# Questions at the interface of a minibinder and an anti-sigma factor antagonist

The target is an anti-sigma factor antagonist from Zooshikella, and the sequence shown may be one domain of it.

Target sequence: MFIEGNFPSSLCITYKFNDQDVIAFKSDLDIKTVQAAHPLIERVIEEADSNVLVDMSAVNFIDSSGITALLYLYKRLIKANRTLSLIGVKEQPLHLLHLFGVNQVLTFYDSLDTCIQALSSPVNQV

Starting binder, the first reference: QSEMQIYIELLDKLVKEFPQQAKVYARIILTGEEGEIYDDLLEFAEAIANGDTKKVEEIKKKYSQ

The two are predicted to dock like this:
């Protein structure tokens, strides 16, 4: 788990879970949060090689800046054969992400527990 | 100015002026080639503003995946 550095822990934190990088936003996903998280987003892209989960369960509002940050993150990850999934998207963020069609390209999980269950499914393993 | 900041500024303007095309903007950013995204977003916005329906449909078709 890595949660140190220059980014404010009151806006977002990062940690390792099940060999994936988790970015958990704790505030509205708007221009202020996106700008503060930009160095963290670049570190997750450049300094790690795992798939990424974005936990939005504490996010009650997103605007076009937040949408762009998620699209940018996805675009950078897919170029490296890494995936991006969103966790706990609800209410206004859910509506706006559907308006942009993001639900058609990203996997949404209701919770981290649901995500774990899906990733642990024994399909054609061994 | 970082690539992410450039897209933030352009998308904010596009959504304010032409919100009905939100899915197309997202598709261009998501699937476009790095050297083409900015130009295609601008070209799409110009086509909408000028009523160039042929260009609008051409860009939508390019990004219909």
């Amino acid at each position: 788990m890595f949660i140190e550095g220059n980014f404010p822990s009151s806006l977002c934190i990062t940690y390792k879970f099940n060999d994936q990088d988790v970015i958990a936003f704790k505030s509205d996903l708007d221009i202020k949060t996106v700008q503060a998280a930009h160095p963290l987003i670049e570190r997750v892209i450049e300094e790690a090689d795992s798939n990424v989960l974005v936990d939005m369960s504490a996010v009650n509002f997103i605007d076009s800046s937040g949408i762009t940050a998620l699209l940018y993150l996805y675009k950078r990850l897919i170029k490296a054969n890494r995936t991006l999934s969103l966790i706990g998207v609800k209410e206004q963020p859910l509506h706006l992400l559907h308006l942009f069609g993001v639900n058609q390209v990203l996997t949404f999980y209701d919770s981290l527990d649901t995500c774990i269950q899906a990733l642990s499914s024994p399909v054609n393993q061994v | 100015q970082s690539e992410m900041q450039i897209y933030i500024e352009l998308l904010d303007k596009l959504v304010k002026e032409f919100p009905q095309q939100a899915k197309v903007y997202a598709r261009i950013i998501l699937t476009g080639e790095e050297g083409e995204i900015y130009d295609d977003l601008l070209e799409f916005a110009e086509a909408i503003a000028n009523g160039d329906t042929k260009k609008v449909e051409e860009i939508k078709k390019k990004y219909s995946q």

Every structure and every effect on binding described here is computed, not measured, and may turn out to be wrong.

## Helices 1 and 2 near the target's Phe100

What happens when L11Q and K23I are made together? In the starting binder, Leu11 on helix 1 packs against the target's Thr68 and Phe100, while Lys23 on helix 2 lies along the target's Leu99, Phe100 and Gly101. The double mutant ranks far lower, so the reference stays as it is. The model no longer settles on a reliable way of docking, which leaves no new contacts to read. One likely factor is that Gln11 puts a polar group where a greasy side chain had met Phe100, though K23I may share the blame.

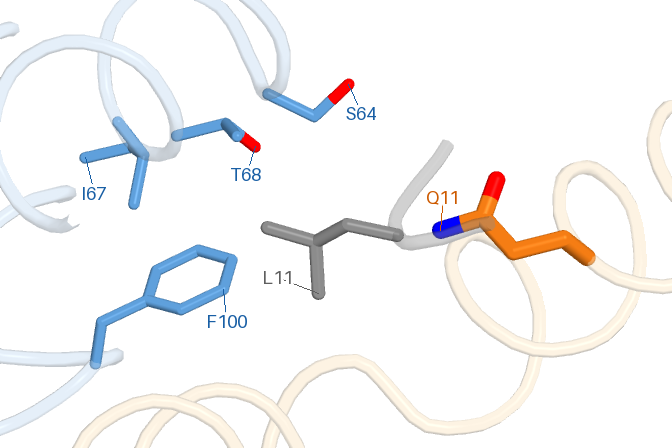
L11Q laid onto the earlier design's pose, near target residues Ser64, Ile67, Thr68 and Phe100, with the old side chain gray, the new one orange and the target blue. In every panel, a dashed line is a polar contact in that particular model; some don't hold up in repeat predictions, and the text doesn't count them.

Can helix 1 and the far edge change at once, through Q5N, I8N, E34Y and I37W? Gln5 only grazes the target's Gln35, but Ile8 packs on the target's Ile31, Ser65 and Thr68. Glu34, in a loop, forms a salt bridge with the target's Lys79, and Ile37 on helix 3 rests on the target's Lys75. This step is predicted to destabilize the complex severely, and the reference is kept. Again no dependable pose emerges. Asn8 is probably too polar to replace Ile8 beside Ile31, but the step doesn't separate it from the other mutations.

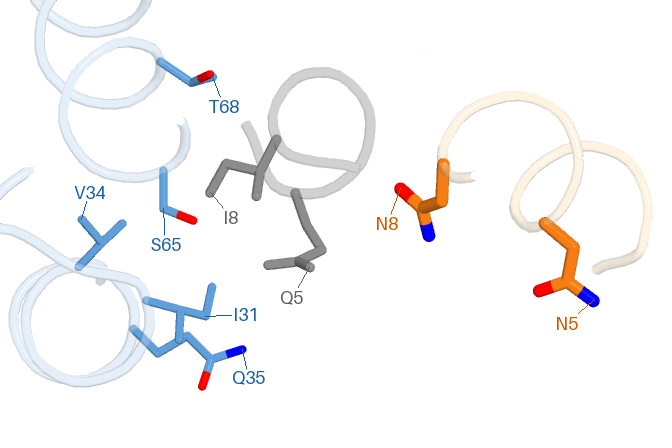
I8N and Q5N laid onto the earlier design's pose, near target residues Ile31, Val34, Gln35, Ser65 and Thr68.

What if the greasy side chains of helix 1 are trimmed instead, with I8A and L11V? Ile8 touches the target's Ile31, Ser65 and Thr68, and Leu11 touches its Thr68 and Phe100. The pair ranks higher and becomes the new reference. Ala8 still packs on Ser65 and Thr68, and Val11 on Phe100. The backbone of Ile29 gains a hydrogen bond to the target's Lys75, while Glu3, Ala26 and Arg27 each lose a contact. Smaller side chains may let the helices settle better, since the contact list alone doesn't explain the gain.

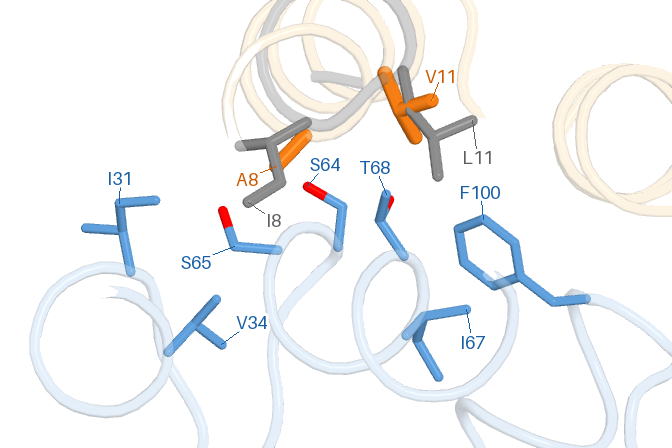
I8A and L11V beside target residues Ile31, Val34, Ser64, Ser65, Ile67, Thr68 and Phe100.

## Helix 2 and the loop after it

Does helix 2 tolerate a charge in its greasy face, as I29K tests alongside E34D? Ile29 packs on the target's Leu71, and its backbone bonds to the target's Lys75. Glu34 now makes only slight contact with the target's Lys79. The variant ranks far lower, and the reference holds. The prediction gives no trustworthy bound arrangement. A plausible reason is that Lys29 would bring a charge up to Leu71, although E34D, which keeps the charge but shortens the side chain, can't be excluded.

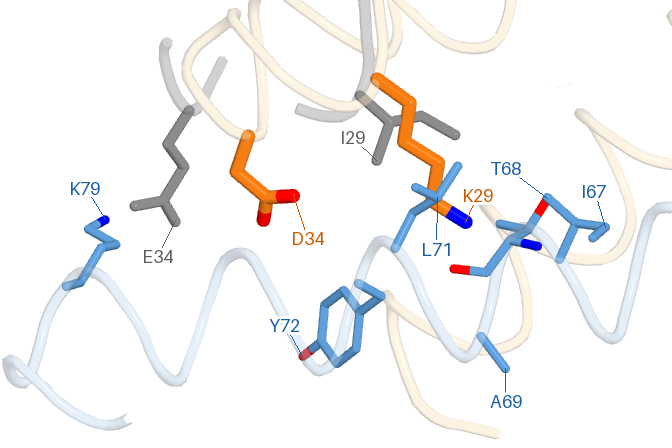
I29K and E34D laid onto the earlier design's pose, near target residues Ile67, Thr68, Ala69, Leu71, Tyr72 and Lys79.

How do the two small alanines respond to A8P and A22K? Ala8 sits on the target's Ser65 and Thr68, and Ala22 on helix 2 packs against the target's Leu99 and Phe100. Together the mutations are predicted to destabilize the complex by a wide margin, so neither is carried forward. The docking becomes uncertain. Proline is a poor fit within a helix, which may upset helix 1, but Lys22 also places a charge among greasy target residues.

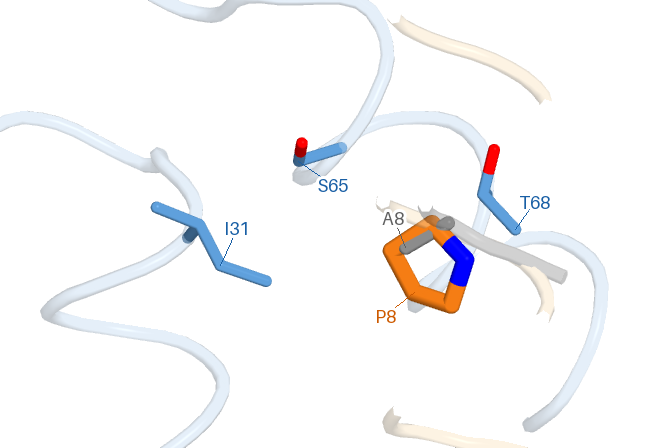
A8P beside target residues Ile31, Ser65 and Thr68.

Would different shapes along helix 2 work, using K23R, A26L and L30Y, with Y7H added on helix 1? Tyr7 barely reaches the target's Thr68. Lys23 packs on the target's Phe100 and Gly101, Ala26 on its Phe100, and Leu30 on its Leu71, Tyr74 and Val105. The combination ranks far below the reference, which remains in place. No bound pose can be trusted. Extra bulk at positions 26 and 30 may crowd a surface that is already well packed, but the mutations aren't tested apart.

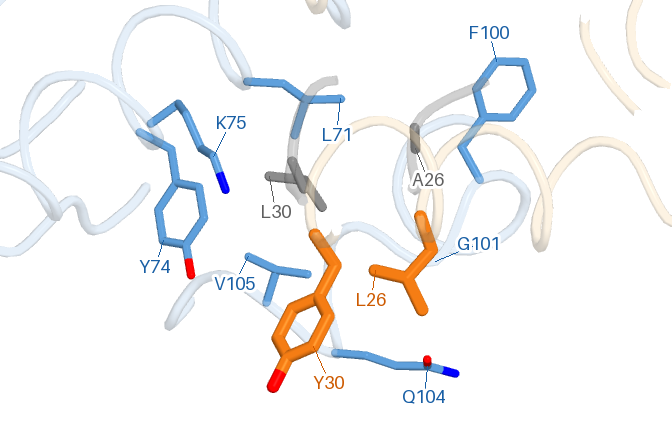
L30Y and A26L beside target residues Leu71, Tyr74, Lys75, Phe100, Gly101, Gln104 and Val105.

What do larger side chains do on both helices, in A8H, D12Y, A22M and K23F? Ala8 packs on the target's Ser65 and Thr68, and Asp12 hydrogen-bonds to its Ser64. Ala22 meets the target's Leu99 and Phe100, and Lys23 its Phe100 and Gly101. This step is predicted to destabilize the complex strongly, leaving the reference untouched. The model can't place the binder with confidence. Every replacement is bigger than the original, so crowding is a reasonable suspicion, with no single culprit.

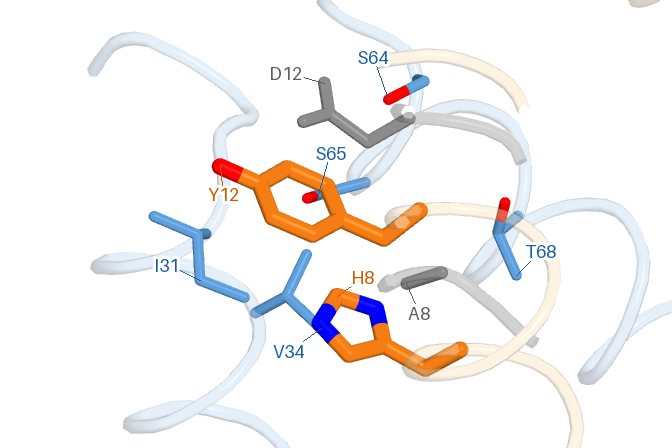
A8H and D12Y beside target residues Ile31, Val34, Ser64, Ser65 and Thr68.

## The polar and aromatic positions of helix 1

Can helix 1 change its charges, with Q5E, E9K, D12N and E17K? Gln5 packs on the target's Gln35, and Asp12 hydrogen-bonds to the target's Ser64. Glu9 and Glu17 have no steady partner. The variant ranks higher, and all of its mutations enter the reference. Glu5 keeps Gln35, Asn12 keeps the bond to Ser64, and Lys9 now packs on the target's Ile31, while Lys17 still touches nothing. Met4 also gains the target's Ile41. The long carbon chain of Lys9 may help cover Ile31, but the benefit belongs to the group.

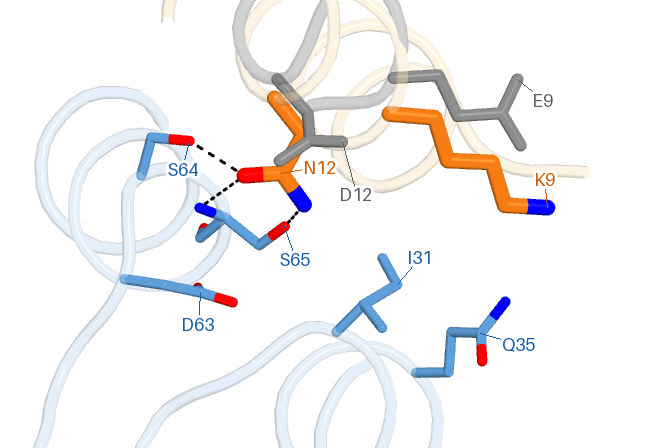
D12N and E9K beside target residues Ile31, Gln35, Asp63, Ser64 and Ser65.

Does Tyr7 need its ring, as Y7L asks in company with Y38E? Tyr7 packs on the target's Tyr72, whereas Tyr38 on helix 3 has no steady contact with the target. The double mutant ranks far lower, and the reference doesn't move. No reliable pose is returned. Y7L removes an aromatic contact, yet Y38E could equally matter through the binder's own fold, and the contacts can't decide between them.

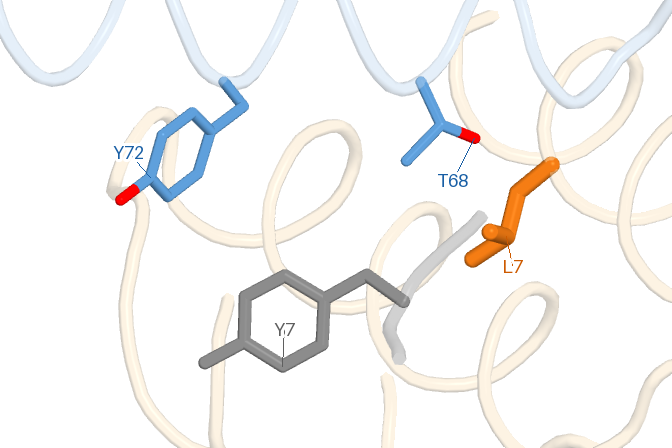
Y7L laid onto the earlier design's pose, near target residues Thr68 and Tyr72.

What follows from E5A, A8I, V15W and I37F? Glu5 packs on the target's Gln35, Ala8 on its Ser65 and Thr68, and Val15 on its Ser64 and Phe100, while Ile37 makes a faint contact with its Lys75. These mutations are predicted to destabilize the complex greatly, so the reference is retained. The modelled docking loses its certainty. Trp15 is much larger than Val15 and may not fit, though the other changes remain possible causes.

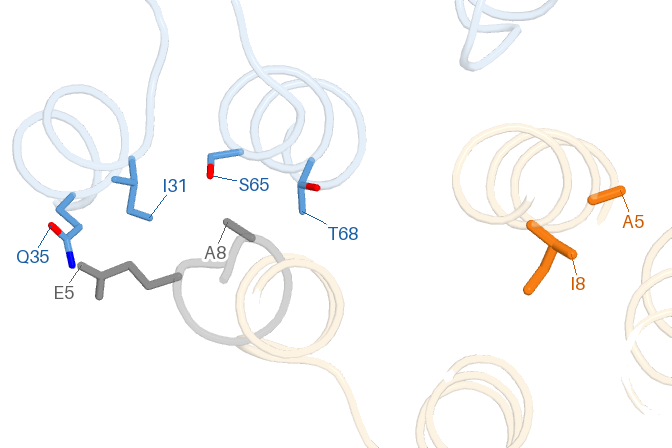
A8I and E5A laid onto the earlier design's pose, near target residues Ile31, Gln35, Ser65 and Thr68.

Is a more positive binder acceptable, with E3K, K23R and E34K, plus V15I? Glu3 and Glu34 lightly touch the target's Tyr72 and Lys79. Val15 packs on the target's Ser64 and Phe100, and Lys23 on its Leu99, Phe100 and Gly101. The variant ranks far lower, and nothing is carried forward. The prediction finds no convincing pose. Lys34 would face Lys79 with the same charge, so repulsion may contribute.

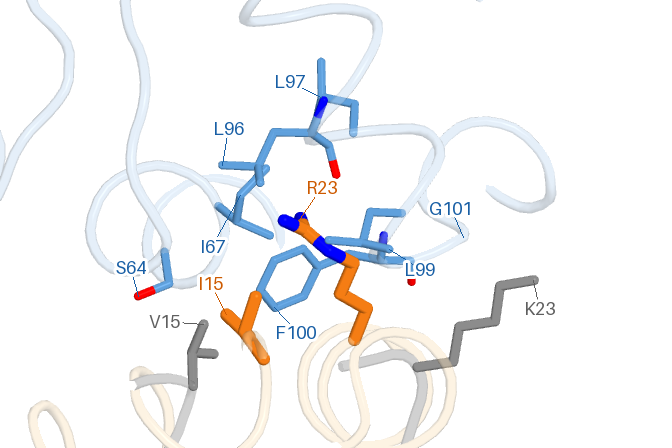
K23R and V15I laid onto the earlier design's pose, near target residues Ser64, Ile67, Leu96, Leu97, Leu99, Phe100 and Gly101.

Can position 15 be small and polar, when V15S is paired with Y38E? Val15 packs on the target's Ser64 and Phe100, and Tyr38 has no steady target contact. The pair is predicted to destabilize the complex badly, and the reference stands. No pose is secure enough to interpret. Ser15 gives up greasy surface, but with Y38E alongside, the cause stays open.

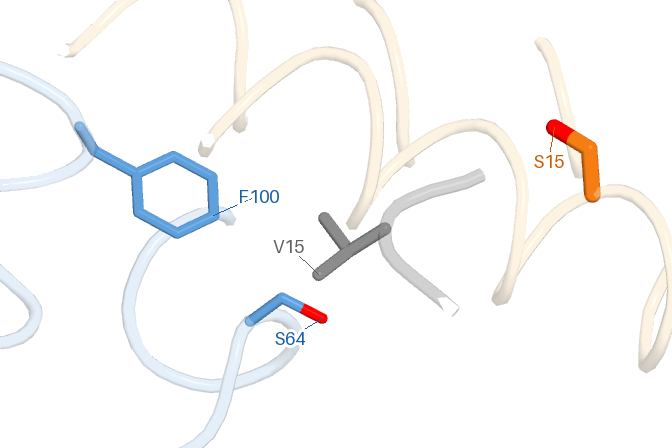
V15S laid onto the earlier design's pose, near target residues Ser64 and Phe100.

And if Y7L and V15S are joined by Q21Y and L42E? Tyr7 packs on the target's Tyr72, and Val15 on its Ser64 and Phe100. Gln21, in a loop, and Leu42, on helix 3, don't touch the target. The combination ranks higher and becomes the reference. Leu7 and Ser15 are left with only marginal contacts, Tyr21 and Glu42 with none, and Glu3 packs on Tyr72. The contacts don't explain the gain. They do show that Y7L and V15S can be tolerated, which turns some suspicion for the two earlier failures onto their shared mutation, Y38E.

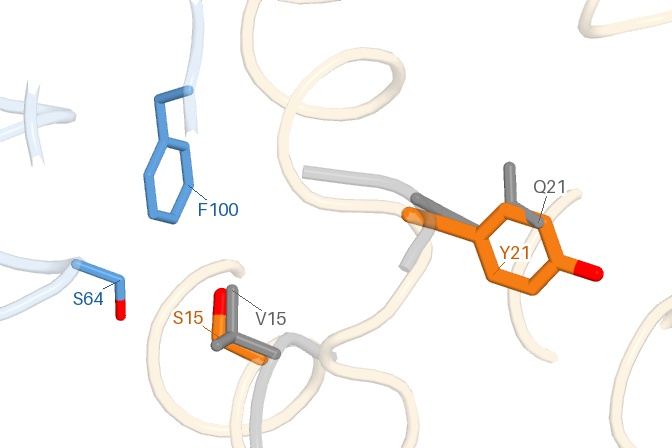
V15S and Q21Y beside target residues Ser64 and Phe100.

## Positions 4 and 8, and the contacts around them

Would new charges find partners, in A8E, A22E, R27K and G32R? Ala8 packs on the target's Ser65 and Thr68, and Ala22 on its Leu99 and Phe100. Arg27 grazes the target's Gln104, and the backbone of Gly32 bonds to its Lys75. The variant ranks far lower, so the reference is unchanged. Glu8 does find the target's His38, with a hydrogen bond, and Arg32 keeps the backbone bond. Glu34 pairs with the target's Arg76, but Ser2 loses His38 and Glu22 loses Leu99. A charge at position 22, against greasy residues, may cost more than the new contacts repay.

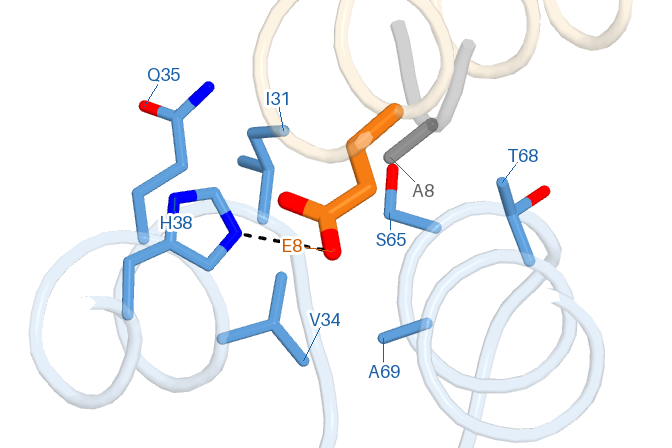
A8E beside target residues Ile31, Val34, Gln35, His38, Ser65, Thr68 and Ala69.

What does Met4 contribute, when M4S comes with A8I, K9I and S15V? Met4 packs on the target's Val34, His38, Ile41, Ala69 and Tyr72. Ala8 covers the target's Ser65 and Thr68, Lys9 its Ile31, and Ser15 barely meets its Ser64 and Phe100. The step is predicted to destabilize the complex heavily, and the reference remains. Ser4 bonds to His38 and keeps Tyr72 but loses the rest, Ile9 loses Ile31, and Glu3 and Glu5 let go of their partners. Ile8 and Val15 do pack. Ser4 is probably too short and polar to replace Met4.

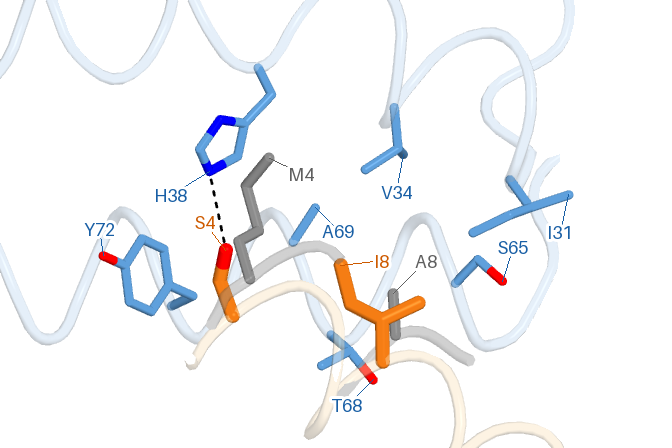
M4S and A8I beside target residues Ile31, Val34, His38, Ser65, Thr68, Ala69 and Tyr72.

Can A8E work beside I29L, E34R and I37L? Ala8 packs on the target's Ser65 and Thr68. Ile29 packs on its Thr68 and Leu71 and bonds through the backbone to its Lys75. Glu34 holds a salt bridge with the target's Lys79, and Ile37 brushes its Lys75. The variant ranks far lower and is set aside. Glu8, Arg34 and Leu37 have no steady contact, Leu29 keeps only a weak one, and Ser2 and Glu3 lose theirs. Arg34 carries the same charge as Lys79, which may help push this edge away.

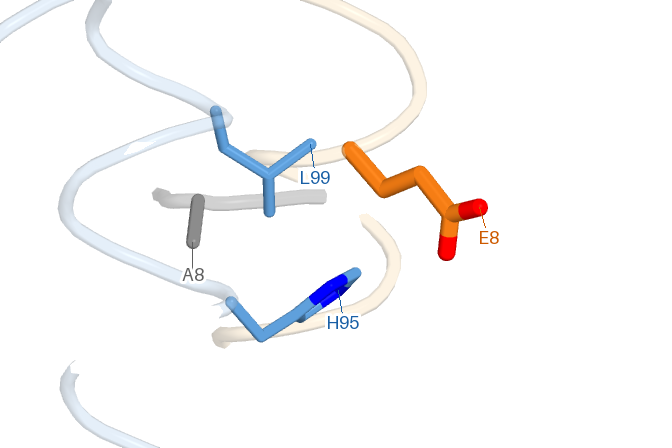
A8E with the old binder laid onto the new pose, near target residues His95 and Leu99.

## Helix 3, helix 4 and the edge of the interface

Do residues away from the target matter, as D39K on helix 3 and K60I on helix 4 ask? Neither Asp39 nor Lys60 has a steady target contact. The variant ranks level with the reference, which is therefore kept. Lys39 and Ile60 touch nothing either, and Met4 loses the target's Val34. The near-neutral result fits positions outside the interface.

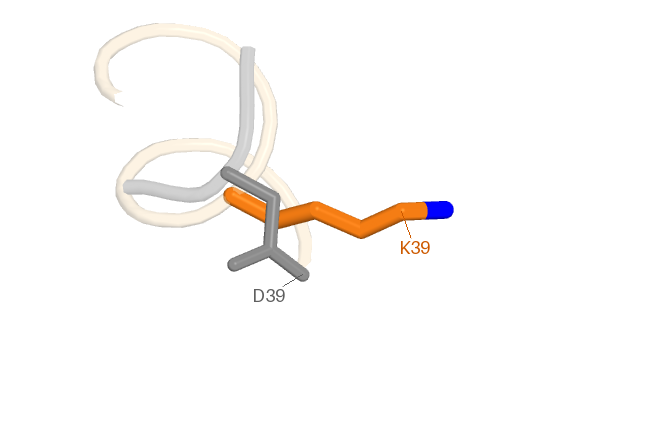
D39K, with no target residue close enough to be drawn.

What becomes of the interface with E5K, A8E, A26V and I37W? Glu5 packs on the target's Gln35, Ala8 on its Ser65 and Thr68, and Ala26 on its Phe100, while Ile37 barely meets its Lys75. The group is predicted to destabilize the complex profoundly, and the reference survives. Val26 adds the target's Leu71 and Trp37 stays marginal, but Lys5 and Glu8 touch nothing, and Ser2 and Glu3 lose their contacts. Glu8 is larger than Ala8 and charged, so it may not suit the space by Ser65 and Thr68.

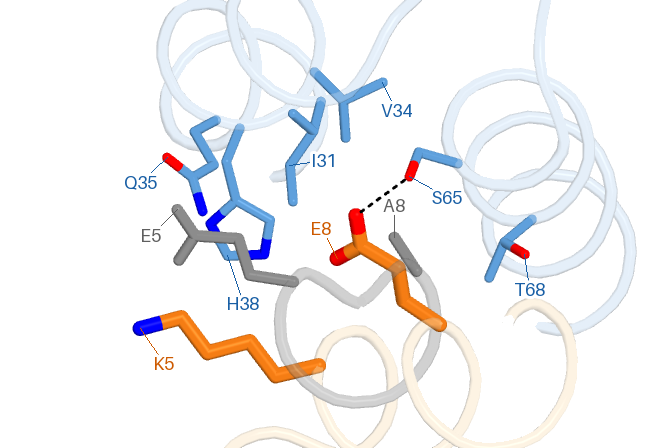
A8E and E5K beside target residues Ile31, Val34, Gln35, His38, Ser65 and Thr68.

The best design is therefore the reference set by Y7L, V15S, Q21Y and L42E, on top of I8A, L11V, Q5E, E9K, D12N and E17K. It is predicted to bind far better than the starting binder.

Final sequence: QSEMEILAKLVNKLSKKFPQYAKVYARIILTGEEGEIYDDLEEFAEAIANGDTKKVEEIKKKYSQ

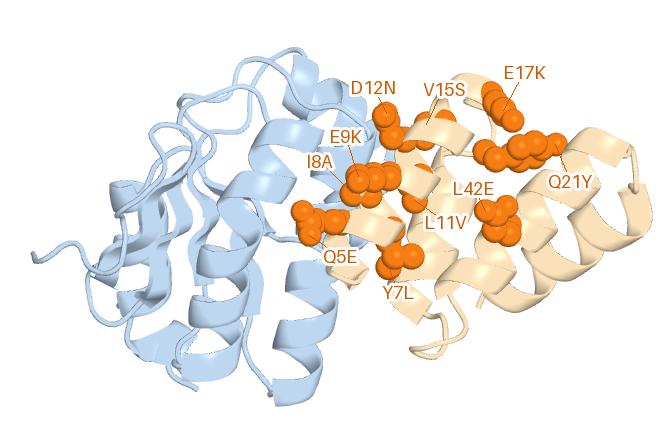
The whole final complex, with the target pale blue, the binder pale orange and the side chains that differ from the start shown as orange spheres.

## What this target wants from a binder

The predictions favor a helix 1 that is greasy at position 4, where Met reaches Val34, Ile41, Ala69 and Tyr72 of the target, and small at position 8, where Ala rests on Ser65 and Thr68. Asn, Pro, His, Ile and Glu at position 8 all appear in variants that rank far lower, though always with other mutations. Position 12 suits Asp or Asn, which bond to Ser64, and Lys9 can cover Ile31.

On helix 2, the predictions favor keeping Ala22, Lys23, Ala26, Ile29 and Leu30 against the target's greasy patch around Leu71, Leu99 and Phe100. Nothing tried there ranks higher, whether charged, bulkier or only slightly reshaped, but no position is tested alone. At the edge, Glu34 suits Lys79, and a positive charge there is best avoided.

Position 15 remains unsettled, since Ser appears in both a poor variant and the best one. Y38E is worth avoiding until it is tested by itself. Above all, a new contact is no guarantee: Glu8 gains a bond to His38 in a variant that still ranks far lower.